User: A phenylalanine in one of the target's loops stands out at this site, with binder side chains gathered around it. The target is a GIY-YIG nuclease family protein from Alphaproteobacteria, possibly just one domain: MTGYVEFEFDLPGALLVRLIEVLDGLGAVPLKNTTNLAAIPEEQGVYQLFLDDQLVYIGKTDADAGLHKRLSRHARKVMHRVGLDPARVSFKAVRVFVFTAVDLESDLIRHYGGVKAY

The starting design is an 82-residue minibinder: SNRGEAAFEELQRMIREARAMAERARRNGPSRDERRRLLDAMMEIHRRLKEAAPYLSRDQRRELERMFKAVVDLTVVPPPPQ

Computed backbone of the complex, before any changes:
Amino acid sequence: MTGYVEFEFDLPGALLVRLIEVLDGLGAVPLKNTTNLAAIPEEQGVYQLFLDDQLVYIGKTDADAGLHKRLSRHARKVMHRVGLDPARVSFKAVRVFVFTAVDLESDLIRHYGGVKAY
Amino acid sequence: SNRGEAAFEELQRMIREARAMAERARRNGPSRDERRRLLDAMMEIHRRLKEAAPYLSRDQRRELERMFKAVVDLTVVPPPPQ
Repeated sequence: MTGYVEFEFDLPGALLVRLIEVLDGLGAVPLKNTTNLAAIPEEQGVYQLFLDDQLVYIGKTDADAGLHKRLSRHARKVMHRVGLDPARVSFKAVRVFVFTAVDLESDLIRHYGGVKAY
Repeated sequence: SNRGEAAFEELQRMIREARAMAERARRNGPSRDERRRLLDAMMEIHRRLKEAAPYLSRDQRRELERMFKAVVDLTVVPPPPQ
């Protein structure tokens, strides 16, 4: 080991680090605001949901539903949930062009310490 | 060494090509096939970097890593500013 320079770059890890950097640099925006949802493209990516500024959910897109569809579904659920004020819910969303074989959603959940959905 | 110099030049070319793919994808929104081609290119670059690392100088490794990290960063797109 001494004198050997280990190549440290790890493609799945580099993607995760960058994704965390971008997410941490964003402010969450109200989910009920239709202008915020209209700005979200129907593209592949990941998103976070917050309740009173506490992270409660991490999700990713799949082949059938991009960011806009997924967040719109959550907005509809929140609007119809008895006992939940929709104004308390906010989100962050980030487009990601490449998903490696690594499960980015699980890695994000581990990084943020596990989240509860309420 | 000749092997190290050849690998360095080849990897620079591969990374520049992947960067161009990522930049086009940012402008145009990539198709499923374009995302797959970009992922394949990035995985091939990663594989070749690992193979070449013993033959590269520290400065060469650092430069290639910097170039490749820039490509990775292009593939994660924050929302447009308000």

How does it sit?

Model: Every structure and binding outcome here is a computer prediction, not a measurement. That phenylalanine is target F97, approached by the binder's first two helices. Its second and third helices meet target F7, F9 and L11, and a short strand pairs with the target backbone at R95. Each mutant is built on the incumbent, the best binder so far, and compared with it.

User: Assume K69Q is introduced. Is binding predicted to drop?

Model: No, it's predicted to stay level, so the starting design remains. In helix 3, lysine only grazes target F9. Glutamine rests against the ring, with no evident benefit.

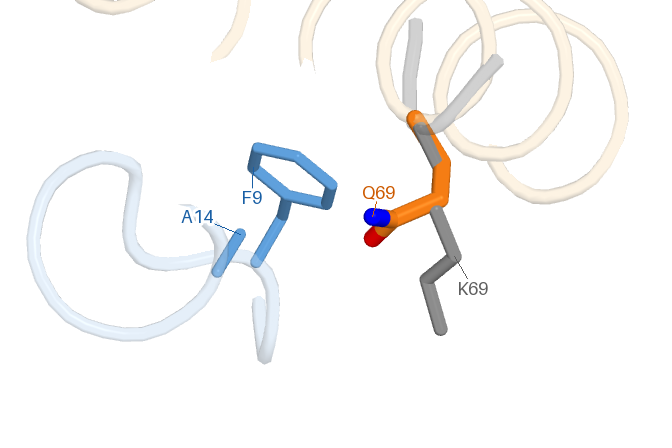
K69Q near target F9 and A14, with the old side chain gray, the new one orange and target residues blue. In every panel, a dashed line is a polar contact in that particular model; a bond that most other predictions lack is treated as absent in the text.

User: What is the expected outcome of R35E with F68W?

Model: Probably diminished binding, so neither is kept. In helix 2, R35 lies against target F97, which glutamate hardly reaches. In helix 3, tryptophan retains phenylalanine's contacts with target F9 and L11. Losing arginine's long reach may matter, but the pair doesn't isolate it.

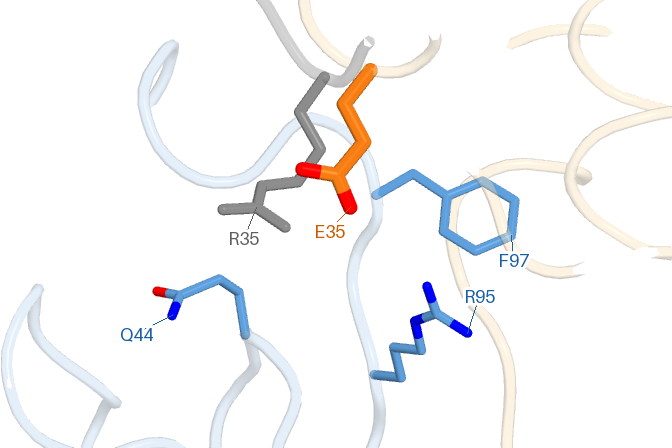
R35E beside target Q44, R95 and F97.

User: Does E65R with F68W give the target a stronger partner?

Model: No, an equivalent one is predicted, and the incumbent stays. In helix 3, position 65 trades packing on target F7 and F9 for a salt bridge with target E8. W68 hydrogen-bonds to the target's F9 backbone, while binder L49 and A53 leave target F7. Gains and losses may cancel.

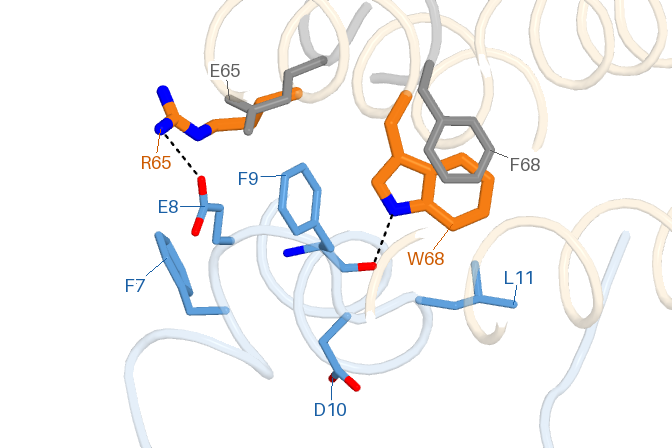
F68W and E65R along target F7 to L11.

User: Would E65V with F68L hurt binding?

Model: No, it's predicted to help, and this becomes the incumbent. V65 covers target F7 and F9 as glutamate did, plausibly suiting those rings better without a charge. L68 keeps target F9 but releases L11. Elsewhere, binder A25 and R26 gain backbone hydrogen bonds to target R95. The mutations share the credit.

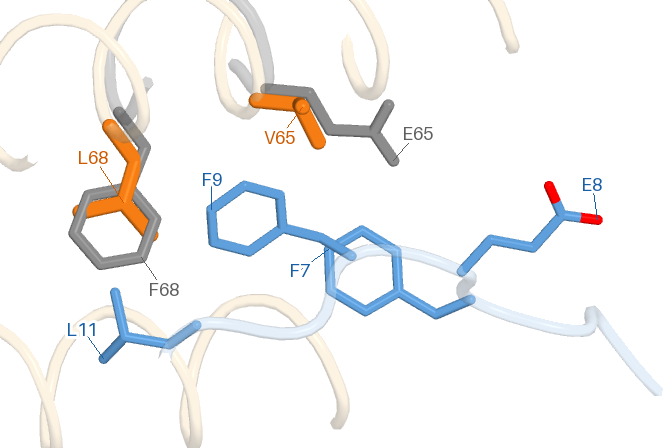
E65V and F68L near target F7, F9 and L11.

User: Suppose H46N and D73S go in. Does predicted binding fall?

Model: Yes, so both are dropped. From helix 2, H46 hydrogen-bonds to the target's F9 backbone and packs against F9 and L11, whereas asparagine just brushes F9. In helix 3, S73 stays against target R18 and adds a hydrogen bond. The contacts lost at 46 are a plausible cause.

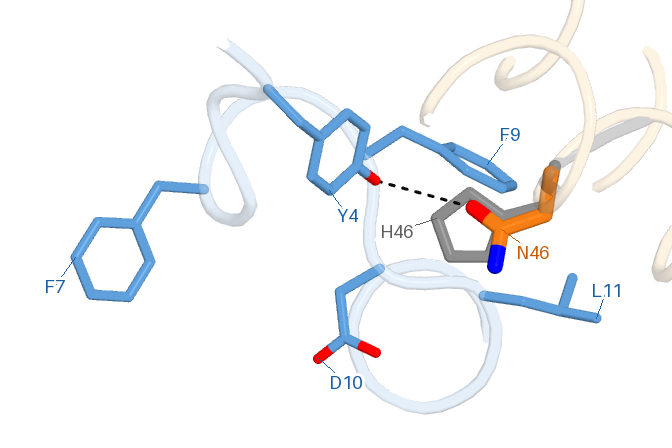
H46N beside target F9, D10 and L11.

User: What should I expect from L68V with V77E?

Model: Probably much weaker binding, so the incumbent stands. V68 still touches target F9. On the strand, E77 keeps the backbone pairing and forms a salt bridge with target R95, but gives up valine's contact with F97. Binder M42 and V72 also lose target V98 and A14, respectively. The new charge pair apparently cannot offset the lost packing.

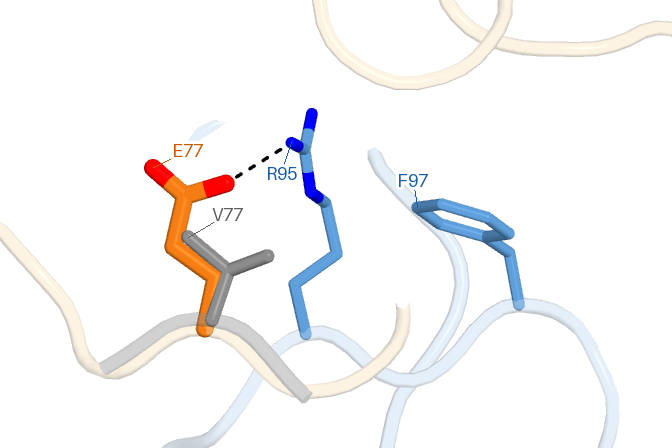
V77E beside target R95 and F97.

User: Does V72N make a stronger partner?

Model: No, a far weaker one is predicted, and it's discarded. V72, in helix 3, nestles against target A14 and L15. The mutant has no reliable modelled placement, but a polar amide probably suits this greasy patch poorly.

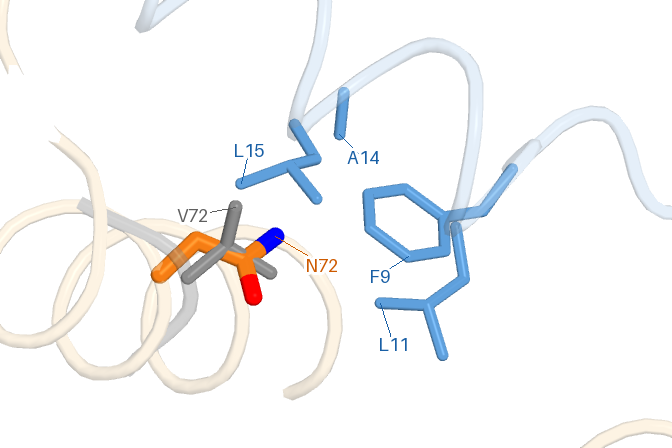
V72N overlaid on the earlier design's pose, near target L11, A14 and L15.

User: Would V72W hurt?

Model: Yes, it's predicted to hurt badly, so valine stays. Again, no trustworthy arrangement emerges. Tryptophan is hydrophobic but probably too bulky for the space beside target A14 and L15.

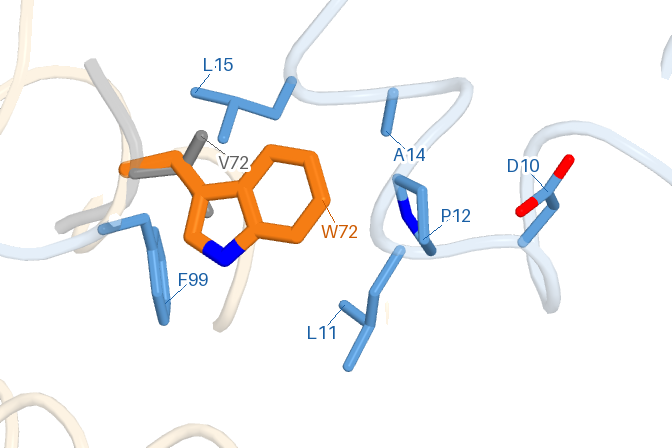
V72W near target L11, A14 and L15.

User: With R26K and R35K, is binding predicted to drop?

Model: Yes, and both arginines stay. Both lysines still touch target F97, and K35 swaps target Q44 for a salt bridge with E43. However, binder positions 25 and 26 in helix 1 lose their backbone hydrogen bonds to target R95. Preserving charge seems insufficient.

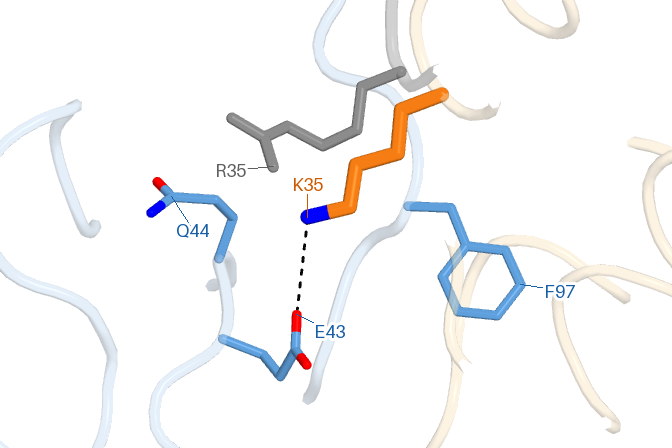
R35K beside target E43, Q44 and F97.

User: What is the expected outcome of R61L with V72P?

Model: Probably greatly diminished binding, so neither carries forward. R61, in helix 3, has no lasting target contact, and the mutant's placement is uncertain. Proline could distort that helix where it meets target A14 and L15, though its effect isn't isolated.

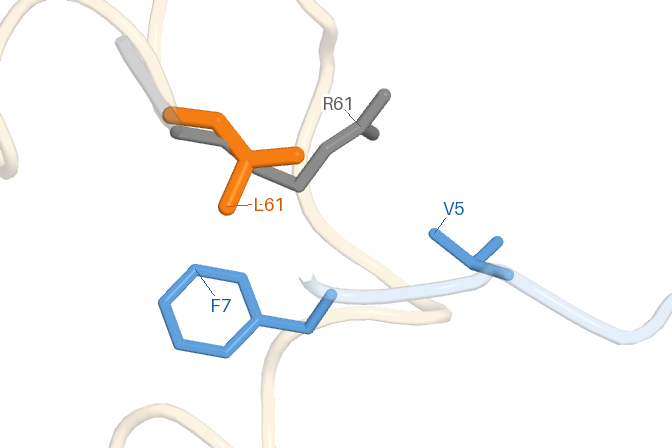
R61L overlaid on the earlier design's pose, near target V5 and F7.

User: Does P79L give the target a stronger partner?

Model: Yes, a stronger one is predicted, making it the incumbent. Just past the strand, proline touches target L26. Leucine instead packs against target P41, A93 and R95 and forms a backbone hydrogen bond with A93, while binder P78 takes over L26. Unlike proline, leucine has a backbone NH to donate, which probably helps extend the strand pairing.

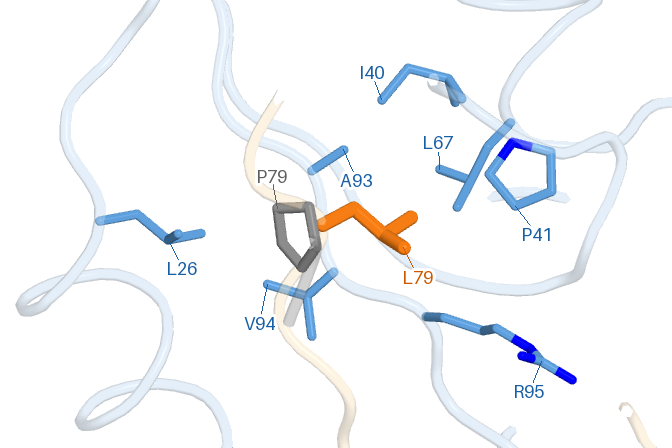
P79L among target L26, P41, A93 and R95.

User: Would V76N with Q82M hurt binding?

Model: Yes, it's predicted to hurt severely, and both are discarded. On the strand, V76 sits against target R18, L19 and V22, while terminal Q82 makes no persistent contact. The mutant cannot be placed with confidence, but polarity in that largely hydrophobic pocket is the likelier problem.

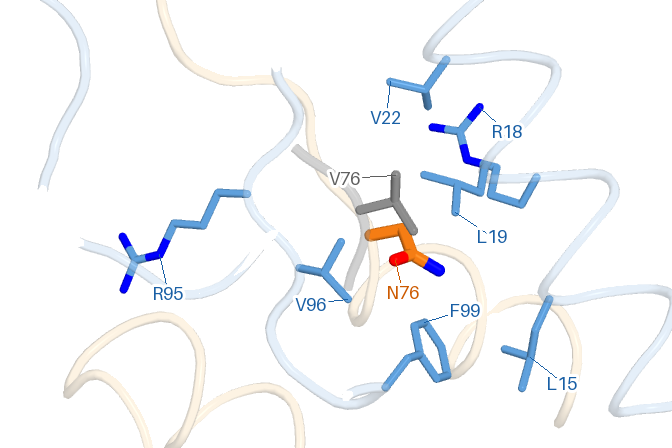
V76N near target L15, R18, L19 and V22.

User: Assume R26Q is introduced. Is binding predicted to drop?

Model: No, it's predicted to hold steady, leaving the incumbent in place. Glutamine lies against target F97 as arginine does, so this contact seems not to need a positive charge.

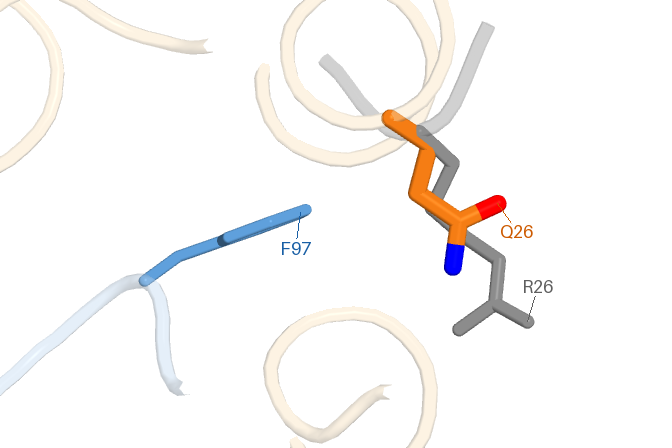
R26Q beside target F97.

User: What is expected from M43D with L49A?

Model: Probably unchanged binding, so they aren't adopted. In helix 2, position 43 only skims target L11 either way, and A49 still reaches target F7. Binder L64 and L68 also close onto F7, perhaps compensating for the smaller side chain.

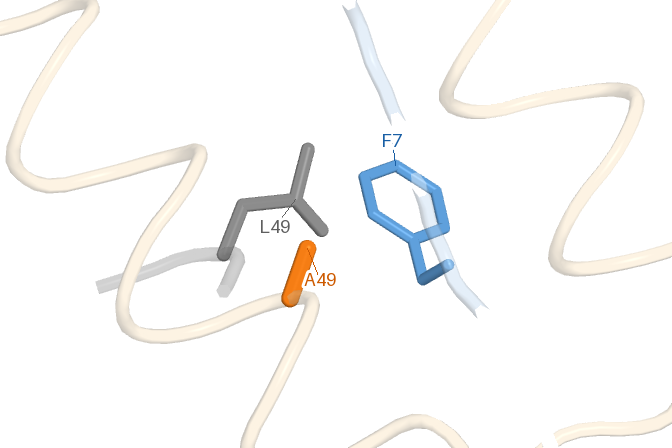
L49A beside target F7.

User: Does R35V make a stronger partner?

Model: No, a weaker one is predicted, so arginine remains. Valine, like glutamate earlier, scarcely reaches target F97. Lysine does reach it, yet that mutant is also predicted weaker, so arginine's flat guanidinium may matter alongside its length.

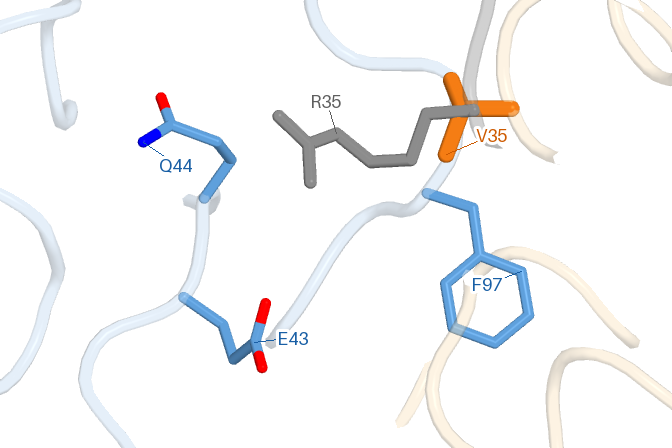
R35V near target E43, Q44 and F97.

User: Would A22P hurt?

Model: No, likely no real effect, and the incumbent stays. In helix 1, proline presses on target F97 where alanine only grazes it, but binder R26 loses the ring. The exchange looks even.

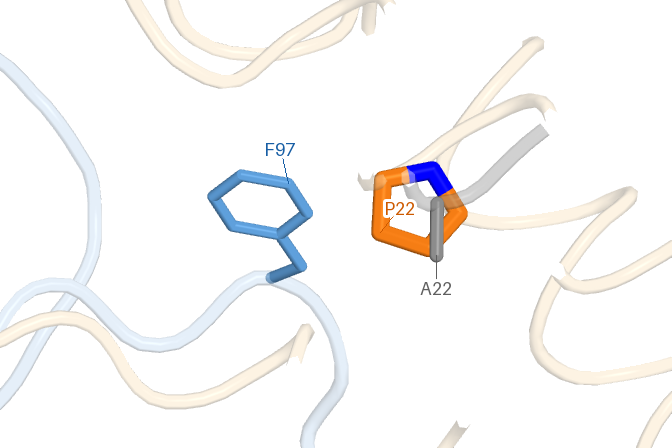
A22P beside target F97.

User: Suppose A53D and P78Y go in. Does predicted binding fall?

Model: Yes, steeply, so neither is kept. A53 in helix 2 contacts target F7, and P78 on the strand fits against target V22 and L26. Without a dependable modelled complex, either charge beside the ring or crowding by tyrosine could be responsible.

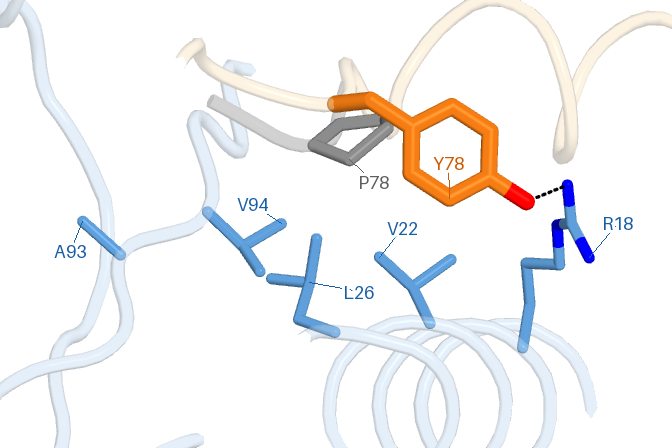
P78Y near target V22, L26 and A93.

User: What is the expected outcome of H46D with V76I?

Model: Probably improved binding, and this becomes the incumbent. I76 keeps target R18, L19 and V22 and adds L15, apparently filling the pocket better. D46 hydrogen-bonds to the target backbone at L11 instead of F9, a kind of bond the earlier asparagine lacks. It sits near the like-charged target D10, but binder K50 gains a salt bridge with D10 that may ease the repulsion. Neither mutation can be credited alone.

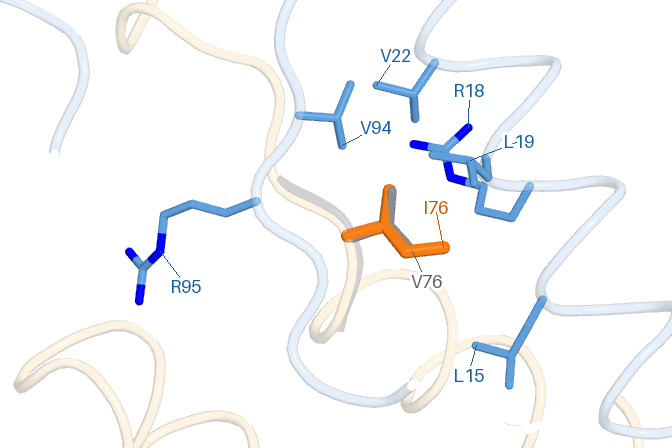
V76I among target L15, R18, L19 and V22.

User: Does R32Y with L39V give the target a stronger partner?

Model: No, a weaker one is predicted, so both are dropped. In helix 2, R32 just brushes target A63, and tyrosine finds no stable contact. L39 spans target V98 and T100, whereas valine reaches only V98. The shorter reach may explain the loss.

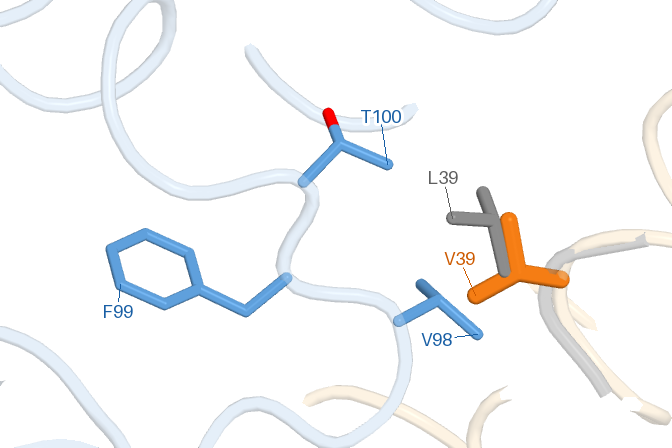
L39V beside target V98, F99 and T100.

User: Which design is best overall, and what does this target want?

Model: The best carries H46D, E65V, F68L, V76I and P79L. It is predicted to bind far better than the start, with a confidently modelled interface.

Its sequence is: SNRGEAAFEELQRMIREARAMAERARRNGPSRDERRRLLDAMMEIDRRLKEAAPYLSRDQRRELVRMLKAVVDLTIVPLPPQ

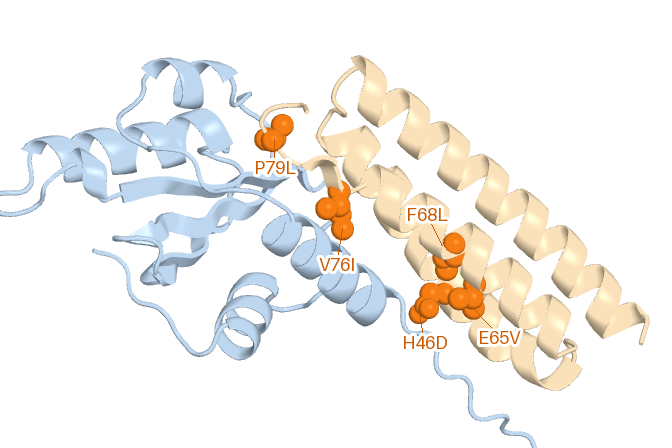
The final complex, with the target pale blue, the binder pale orange and side chains that differ from the start as orange spheres.

The predictions favor well-fitted hydrophobic packing beside an extended backbone pairing. Binder positions 75, 77 and 79 hydrogen-bond to the backbone of target F97, R95 and A93, with leucine preferred to proline at 79. Against the target helix, they favor compact valine at 72, isoleucine at 76 and proline at 78.

Around target F97 to T100, they favor arginine at 35, leucine at 39 and valine at 77. Target F7 and F9 appear to suit aliphatic residues at 65 and 68, and position 46 seems to need a hydrogen bond to the target backbone. Binder positions 22, 26, 43, 49 and 69 look more forgiving.

The predictions argue against polar or bulky residues at 72, shortening 35, and probably polarity at 76 or trading nonpolar packing for a salt bridge.